# Designing an antibody Fv against a mixed hydrophobic and basic surface of a bacteriocin immunity protein

## The chemical problem

The target is a bacteriocin immunity protein from *Lactiplantibacillus fabifermentans*; proteins of this class protect bacteria from bacteriocins, often their own. The chosen site asks a binder to solve three problems at once: it must cover a greasy helical face, satisfy a basic patch beside it, and hold a polar loop that carries a single tyrosine. The binder is an antibody Fv. Every structure and every outcome below is computed by a predictive model; nothing has been measured in an assay.

Target sequence: MRSEAKGIVRALYDDLSQAPVAGTADIMEVLGKVMQRLNDPDQSEVKIINRLAGYIAFTVFTNKIRFTKTQNLLVSQLMSAADNGLYQGNYGDKSWF

Starting binder, heavy and light variable domains: VH: EVQLVESGGGLVQPGGSLRLSCAASGFDLSDYMIHWVRKAPGKGLEWVARILPEVGFLRYADSVKGRFTISADTSKNTAYLQMNSLRAEDTAVYYCSRETSPEKGGFDYWGQGTLVTVSS VL: DIQMTQSPSSLSASVGDRVTITCRASQDISKYLAWYQEKPGKAPKLLIYSADNLQSGVPSRFSGSRSGTDFTLTISSLQPEDFATYYCQQDGSMLITFGQGTKVEIK

Folding the sequences together gives this model.
């Protein structure tokens, strides 16, 4: 049973497409890649989501991104799904995805 | 002028709770990683928790995970540390600090600290 | 977790001495290491960020260097105000780790 995380990722991707926010182009690209990775049953959802949460946080901090209220709710749900002890490495590395 | 001011420390019995505040001025709290760091008597610095308030990104040291909750109220430009199930080893001066930027690293501004004493 | 092994734990030195403090990371942290000075009753002060960049307002006698996972803080000519405890700190992962500290004392 896939968690709600895949639905949250899709909802965030769709909302950003309809209501673009400055500085989010790389986040959009990564969200698209994450949706593909989550379709693969051999991929660890926990590792993918934890890495994604770190990447979003890094990019928000770097680009001073201000999400809409709806986007912040979705991002907050994603941050809650992440496990802070599972993944280490350079959070800003887009090529991992 | 960038400033961080901690408050809310005090004496509490083991198993008790305490909430620390970190009032920020001179910058928008939403833009920065905010950290809690503690220094116990006779020991070194120990990182406790971090938050990026804009998105609610949180991380905790294993020693406090499940007992402490970091949060922020951006309308008050203030971060918080809710400490539950306190133990004697949580006795320390607690600092809040601001991370410079992700490409530089390091914590460029610190508050003066607030003392938490957990004792019978 | 990334562990930082800082050495020595303490040292005694005279004004004018060259002082070297080292930190070793348990795994690669790239350049993401900072050095702090702590004096009794005061908050830590950032000295060096990104391994070898001097923070604004810090005297040029302080310097940092990196070789792989080994990091060094050097004070070229120790001054009376430099007697303090020094910490390294990594931010190469989502979890932050400090070294154990090095106390620099008057000889």
């Amino acid at each position: 049973m896939r968690s709600e995380a895949k639905g949250i990722v899709r909802a965030l991707y769709d909302d950003l497409s309809q209501a673009p926010v400055a500085g989010t182009a790389d986040i959009m690209e990564v969200l698209g890649k994450v949706m593909q990775r989550l379709n693969d049953p051999d991929q660890s959802e926990v590792k993918i989501i934890n890495r994604l949460a770190g990447y979003i946080a890094f990019t928000v901090f770097t680009n001073k991104i201000r999400f809409t209220k709806t986007q912040n709710l979705l991002v907050s749900q994603l941050m809650s799904a992440a496990d802070n002890g599972l993944y280490q490495g350079n959070y800003g590395d887009k090529s991992w995805f | 002028e960038v400033q961080l001011v901690e408050s809310g420390g005090g004496l509490v019995q083991p198993g008790g709770s305490l909430r620390l505040s970190c009032a920020a001025s001179g910058f928008d709290l939403s833009d920065y990683m905010i950290h809690w760091v503690r220094k116990a008597p006779g020991k070194g610095l120990e990182w406790v928790a971090r938050i990026l308030p804009e998105v609610g990104f949180l991380r905790y040291a294993d020693s406090v995970k499940g007992r402490f909750t970091i949060s922020a109220d951006t309308s008050k430009n203030t971060a918080y540390l809710q400490m539950n199930s306190l133990r004697a080893e949580d006795t320390a001066v607690y600092y809040c600090s601001r991370e410079t930027s992700p490409e530089k690293g390091g914590f460029d501004y610190w508050g003066q600290g607030t003392l938490v004493t957990v004792s019978s | 977790d990334i562990q930082m092994t800082q050495s020595p734990s303490s040292l005694s030195a005279s004004v004018g001495d060259r002082v070297t403090i080292t930190c070793r990371a348990s795994q690669d942290i790239s350049k993401y290491l900072a050095w702090y000075q702590e004096k009794p009753g005061k908050a830590p002060k950032l000295l060096i960020y990104s391994a070898d960049n001097l923070q604004s307002g810090v005297p040029s006698r302080f310097s940092g260097s990196r070789s792989g996972t080994d990091f060094t803080l050097t004070i070229s000519s120790l001054q009376p105000e430099d007697f303090a405890t020094y910490y390294c700190q990594q931010d190469g992962s989502m979890l932050i780790t400090f070294g154990q500290g090095t106390k620099v004392e008057i000889k």

Numbering runs sequentially along each chain. The prefixes H: and L: mark the binder's heavy and light chains, and residues without a prefix belong to the target.

In the starting model, H:Leu52, H:Val55 and H:Phe57 cover the helical residues Ala53, Ala57, Val60, Phe61, Val75 and Met79. H:Asp28, H:Asp31 and H:Glu54 form salt bridges with Arg66, H:Arg59 lies against Asn84, and L:Met94 meets Gly54 and Tyr91.

## The helical face and the neighbouring loop

The first candidate carries H:p.Phe57Val + H:p.Glu99Trp. When introduced into this binder, the pair is predicted to impair binding to the target, and the parent sequence stays unchanged. H:Phe57 sits against Ala53, Ala57 and Met79, and H:Glu99 against Phe61. The variant's own pose is too uncertain to read, but valine offers less surface than phenylalanine, which may cost contact with the helices.

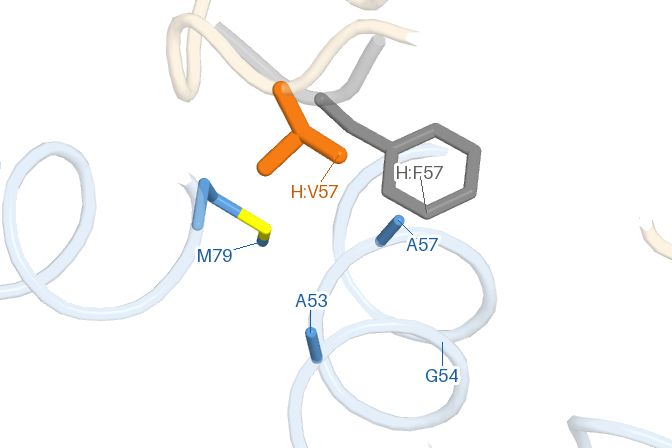
H:p.Phe57Val, with the old side chain in gray, the new one in orange and target residues Ala53, Gly54, Ala57 and Met79 in blue, the variant being laid onto the earlier pose. Each close-up shows one of several predicted models, with close polar atoms joined by dashes; the text goes by what most predictions agree on, which may be fewer bonds.

The next candidate combines H:p.Phe57Gly + H:p.Glu99Leu + L:p.Gly92Glu + L:p.Ser93Asn. Owing to these mutations, the complex is predicted to weaken, and the candidate is discarded. L:Gly92 and L:Ser93 only skim the loop around Gly89 and Tyr91 beforehand. Again the new contacts cannot be trusted; glycine at H:57 removes the whole aromatic side chain, a plausible but unisolated cause.

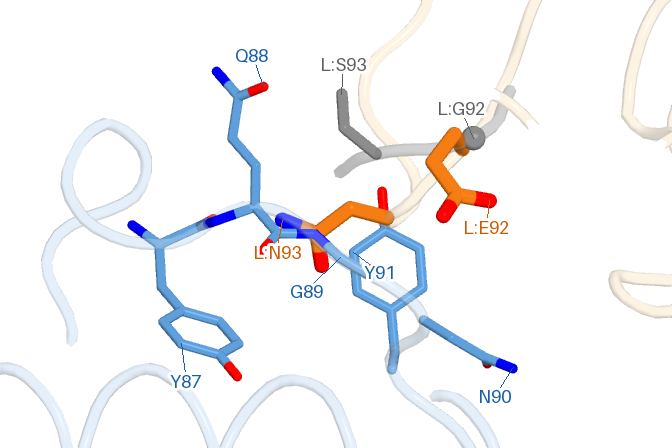
L:p.Ser93Asn and L:p.Gly92Glu, laid onto the earlier pose, near target residues Tyr87, Gln88, Gly89, Asn90 and Tyr91.

A single mutation follows, L:p.Gly92Arg. It seems that this variant binds the target more strongly than the parent sequence, according to the prediction, and it becomes the new parent. Glycine makes only slight contact with Gly89 and Tyr91, whereas L:Arg92 rests firmly against Gly89 and Asn90. The likely reason is size: a long side chain reaches a loop that glycine cannot cover.

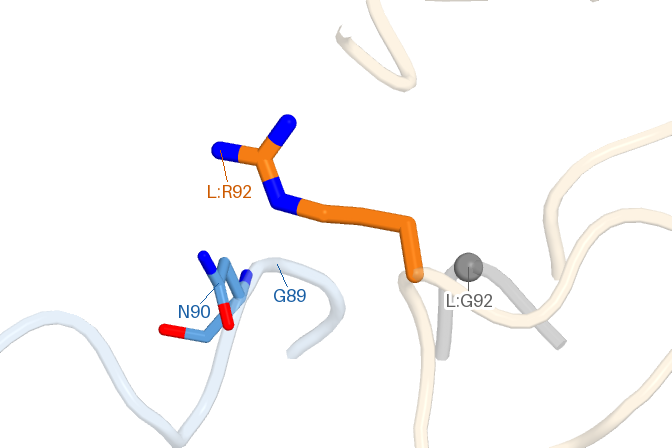
L:p.Gly92Arg beside target residues Gly89 and Asn90.

## The Asn84 edge and the Arg66 patch

The following candidate joins H:p.Gly56Asp + H:p.Arg59His + H:p.Glu99Asp + L:p.Ser93Gly. The computed verdict is detrimental, and the parent sequence is retained. Before the change, H:Arg59 lies along Asn84 and H:Glu99 against Phe61, while the other two positions make marginal contact. The new pose is unreliable; histidine's shorter reach at H:59 may matter, but the four mutations cannot be separated.

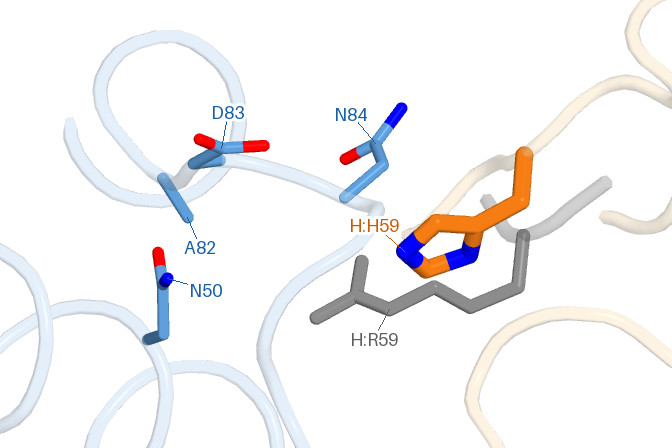
H:p.Arg59His near target residues Asn50, Ala82, Asp83 and Asn84.

Two mutations come next, H:p.Glu54Gln + L:p.Arg92Tyr. When introduced into this binder, they are predicted to improve binding to the target, and both are carried forward. H:Gln54 gives up the salt bridge with Arg66 but still covers Val60 and Arg66. L:Tyr92 keeps arginine's contacts with Gly89 and Asn90, and H:Ser30 gains a hydrogen bond to Arg66. With H:Asp28 and H:Asp31 also acidic, a third acid near Arg66 may simply be dispensable.

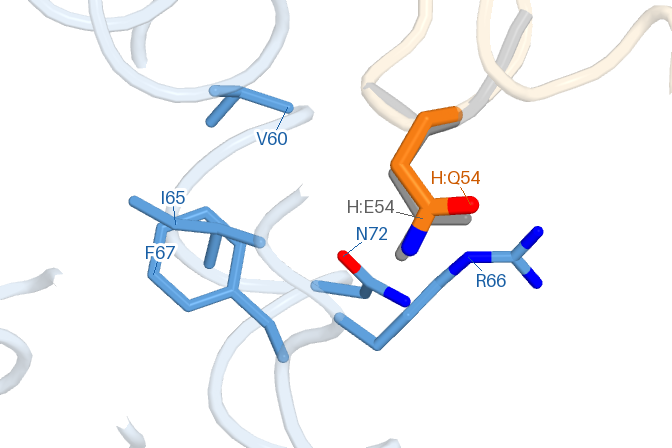
H:p.Glu54Gln with target residues Val60, Ile65, Arg66, Phe67 and Asn72.

Another pair is H:p.Arg50Trp + H:p.Arg59Asn. Owing to it, the complex is predicted to weaken greatly, and the parent sequence stands. H:Arg50 has no steady target contact, whereas H:Arg59 rests on Asn84. No dependable pose shows what replaces them. Both mutations remove a positive charge, and asparagine is also shorter, so lost reach towards Asn84 is one possible cause.

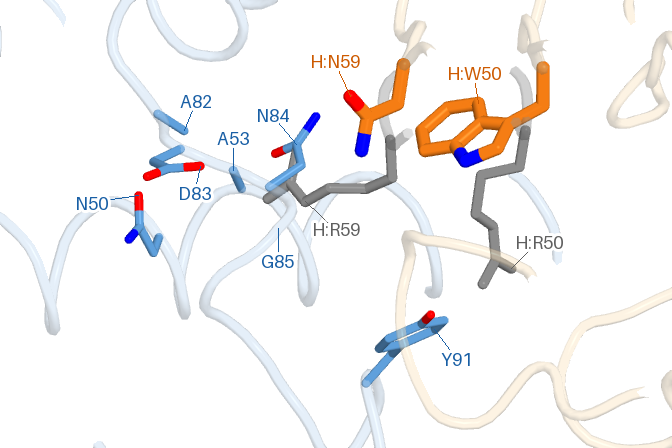
H:p.Arg59Asn and H:p.Arg50Trp near target residues Asn50, Ala53, Ala82, Asp83, Asn84, Gly85 and Tyr91.

## The Gln88 loop and the hydrophobic helices

L:p.Ser93Arg is then tried alone. It seems that this variant binds the target about as strongly as the parent sequence, in the model's estimate, so it is not adopted. Serine only brushes Tyr87 and Tyr91; L:Arg93 lies against Gln88 and hydrogen-bonds to it. Meanwhile L:Tyr92 loses its contact with Asn90, and the gain and loss may cancel.

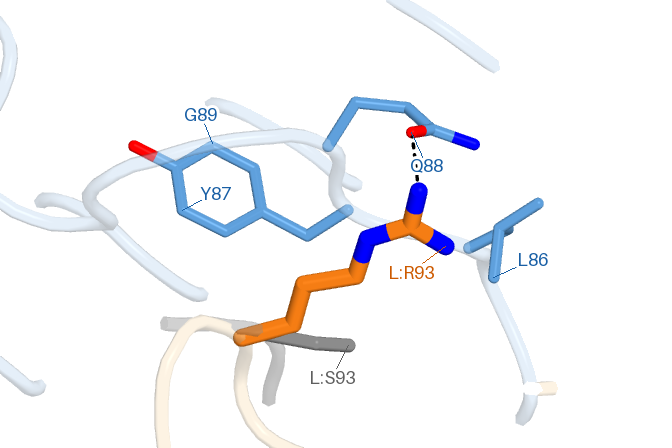
L:p.Ser93Arg with target residues Leu86, Tyr87, Gln88 and Gly89.

The same mutation returns in H:p.Val55Ile + H:p.Lys104Pro + L:p.Ser93Arg. The computed verdict is beneficial, and all three mutations enter the parent sequence. H:Ile55 keeps valine's contacts with Val60, Phe67, Val75 and Met79 and adds Ala57. H:Pro104 covers Phe58, Phe61 and Thr62, where lysine had no steady contact. Contacts of H:Ser30 with Arg66 and of H:Gln54 with Val60 disappear. Since L:p.Ser93Arg alone changed little, added nonpolar contact from the heavy chain is the likelier source of the gain.

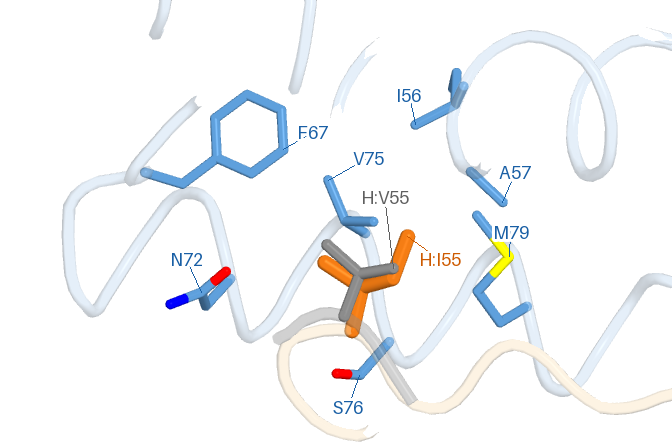
H:p.Val55Ile with target residues Ile56, Ala57, Phe67, Asn72, Val75, Ser76 and Met79.

The next candidate holds H:p.Asp31Arg + H:p.Gly56Glu + H:p.Phe57Trp + L:p.Leu95Arg. When introduced into this binder, this set is predicted to impair binding to the target, and it goes no further. H:Trp57 keeps Ala57 and Met79 and reaches Tyr91, but leaves Ala53 and Gly54. H:Arg31 replaces a salt bridge with Arg66 by a like charge close to it. That repulsion probably contributes, though four mutations are entangled.

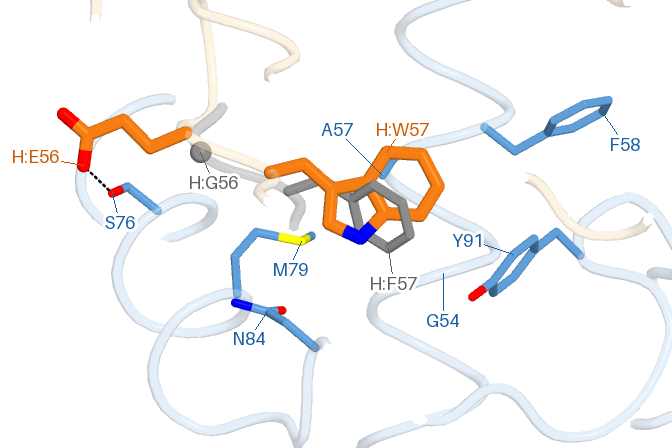
H:p.Phe57Trp and H:p.Gly56Glu near target residues Gly54, Ala57, Phe58, Ser76, Met79, Asn84 and Tyr91.

## CDR-H3 around Phe61 and Lys64

H:p.Pro102Arg is tested by itself. Owing to this mutation, the complex is predicted to weaken, and proline is kept. H:Pro102 merely grazes Thr62, and H:Arg102 finds no steady partner. Nearby, H:Ser101 loses its hydrogen bond to Lys64, and H:Pro104 loses Phe61 and Thr62. In this setting, the large charged side chain seems to disturb its neighbours without repaying them.

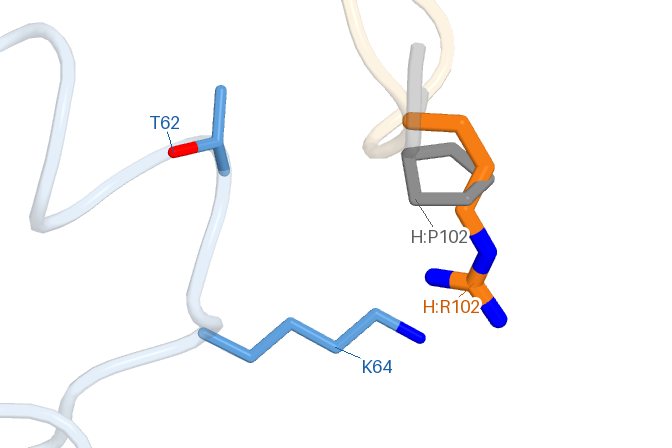
H:p.Pro102Arg near target residues Thr62 and Lys64.

Four mutations then arrive together: H:p.Gly56Asn + H:p.Glu99Asp + H:p.Glu103Gly + L:p.Met94Phe. It seems that this variant binds the target more strongly than the parent sequence, again as a prediction, and it becomes the parent. L:Phe94 retains Gly54 and Tyr91 and adds a backbone hydrogen bond to Tyr91. H:Pro102 now covers Phe58, Phe61 and Tyr91, while H:Asp99 touches Phe61 more lightly than glutamate did. An aromatic residue facing Tyr91 may help, but no variant isolates it.

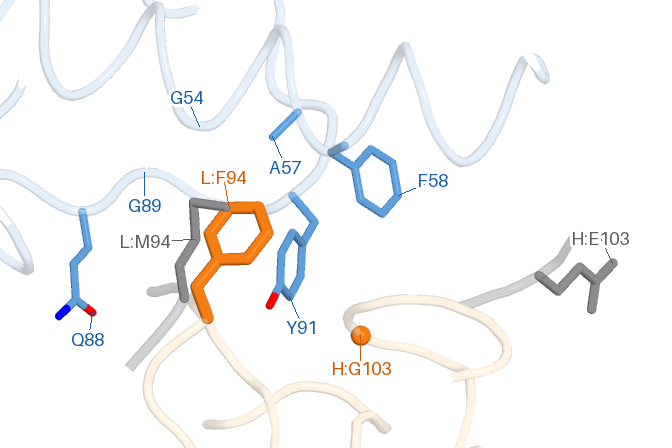
L:p.Met94Phe and H:p.Glu103Gly near target residues Gly54, Ala57, Phe58, Gln88, Gly89 and Tyr91.

H:p.Leu29Ile + H:p.Pro53Ala is the next pair. The computed verdict is inconsequential, and the parent sequence is left alone. Neither position makes steady target contact before or after, which fits the result. The salt bridge between H:Lys65 and Asp83 is lost without a visible penalty.

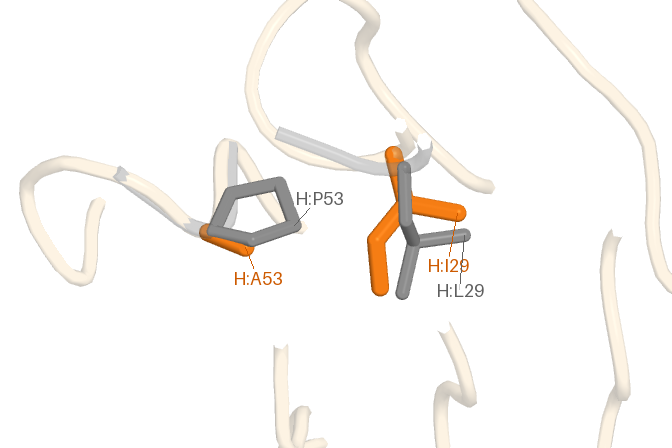
H:p.Leu29Ile and H:p.Pro53Ala, with no target residue close enough to be drawn.

## The Tyr91 contact

The next candidate has H:p.Pro102Val + H:p.Gly103Trp + L:p.Phe94Tyr + L:p.Leu95Glu. When introduced into this binder, these mutations are predicted to impair binding to the target severely, and none is kept. H:Trp103 gains Phe58, Phe61 and Tyr91, yet L:Tyr94 loses Gly54, Tyr91 and the backbone hydrogen bond. L:Tyr32 and L:Asp91 also release Tyr91. The new heavy-chain contact apparently fails to offset the light chain's losses.

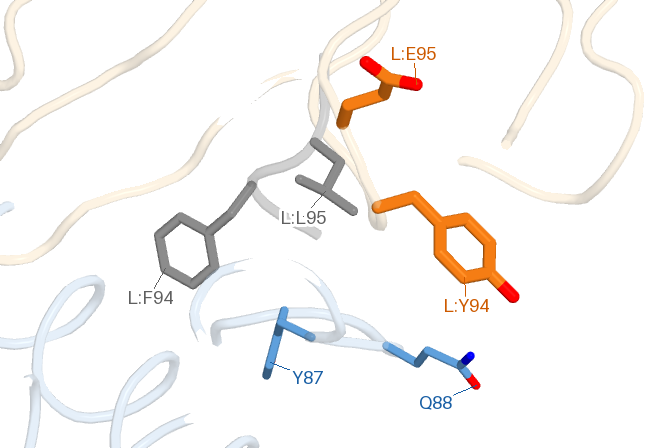
L:p.Phe94Tyr and L:p.Leu95Glu near target residues Tyr87 and Gln88, with the old binder laid onto the new pose.

Arginine returns at H:102 in H:p.Leu58Thr + H:p.Pro102Arg + H:p.Gly103Val + L:p.Ile96Val. Owing to this set, the complex is predicted to strengthen, and all four mutations are carried forward. H:Arg102 now lies along Lys64, giving up proline's contacts with Phe58, Phe61 and Tyr91. H:Met33 and H:Asp99 regain Phe61, and H:Val103 touches Phe61 and Thr62 lightly. The contacts do not fully explain the gain; the altered neighbours may make arginine tolerable here.

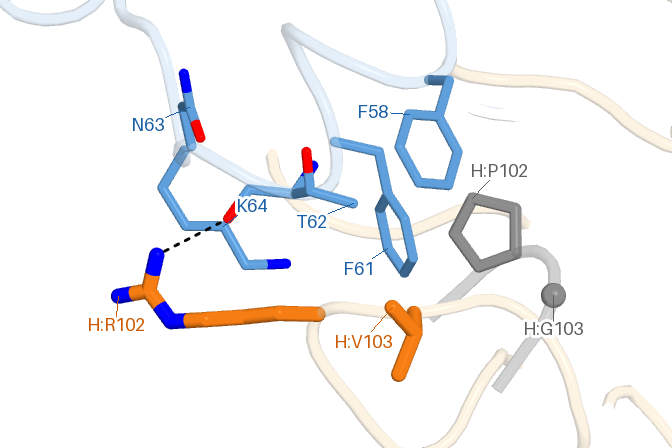
H:p.Pro102Arg and H:p.Gly103Val near target residues Phe58, Phe61, Thr62, Asn63 and Lys64, with the old binder laid onto the new pose.

One further candidate combines H:p.Tyr32Arg + H:p.Arg59Ser + L:p.Arg93Thr + L:p.Phe94Leu. It seems that this variant binds the target far less strongly than the parent sequence, as predicted, and it is rejected. H:Ser59 loses Gly85 and a hydrogen bond to Gln88; L:Thr93 loses one to Asn90. L:Leu94 leaves Gly54, Ala57 and Phe58, along with the backbone bond to Tyr91. Shorter side chains probably surrender reach at several points together.

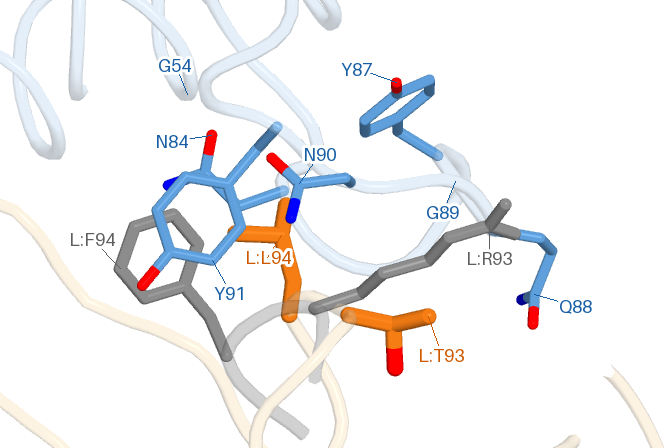
L:p.Phe94Leu and L:p.Arg93Thr near target residues Gly54, Asn84, Tyr87, Gln88, Gly89, Asn90 and Tyr91.

## The final complex

The best design overall is therefore the parent sequence of that last comparison, the one that took in H:Thr58, H:Arg102, H:Val103 and L:Val96. It is predicted to bind far more strongly than the starting binder.

Final binder, heavy and light variable domains: VH: EVQLVESGGGLVQPGGSLRLSCAASGFDLSDYMIHWVRKAPGKGLEWVARILPQINFTRYADSVKGRFTISADTSKNTAYLQMNSLRAEDTAVYYCSRDTSRVPGGFDYWGQGTLVTVSS VL: DIQMTQSPSSLSASVGDRVTITCRASQDISKYLAWYQEKPGKAPKLLIYSADNLQSGVPSRFSGSRSGTDFTLTISSLQPEDFATYYCQQDYRFLVTFGQGTKVEIK

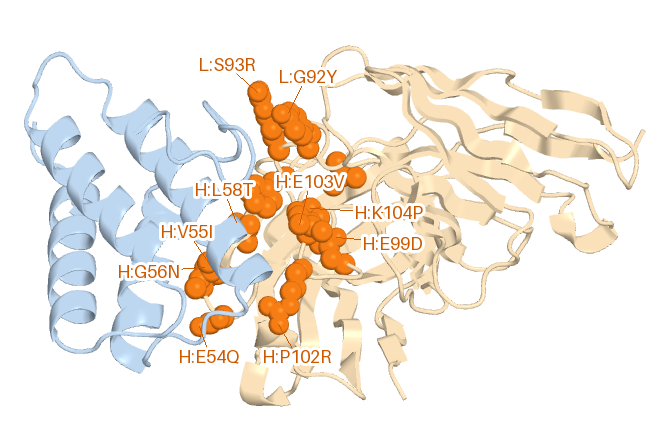
The whole final complex, with the target in pale blue, the binder in pale orange and the side chains that differ from the start as orange spheres.

## What this target wants from a binder

The predictions favour nonpolar side chains over the helices. H:Ile55 and H:Phe57 form the core of this contact, supported by H:Leu52, H:Met33 and H:Pro104. Valine, glycine and tryptophan at H:57 all appear in weaker candidates, though never alone.

Arg66 favours acidic partners, here H:Asp28 and H:Asp31; a basic residue at H:31 is best avoided. H:54 need not be acidic, since glutamine serves there and, in the final model, hydrogen-bonds to the backbone of Ile65 and Phe67.

The loop from Asn84 to Tyr91 favours long or aromatic side chains. H:Arg59 reaches Asn84, Gly85 and Gln88, and its replacement by histidine, asparagine or serine always accompanies a predicted loss. At L:92, arginine improves on glycine, and tyrosine is accepted later in a favourable pair. L:Phe94 suits Gly54 and Tyr91 better than tyrosine or leucine appear to, with the caveat that each came with other mutations. L:Arg93 is neutral alone but contacts Gln88 and Asn90 in the final model.

CDR-H3 depends most on context. Arginine at H:102 is unfavourable alone yet present in the best design, and aspartate at H:99 appears in both weaker and stronger candidates. Such positions are best judged together with their neighbours.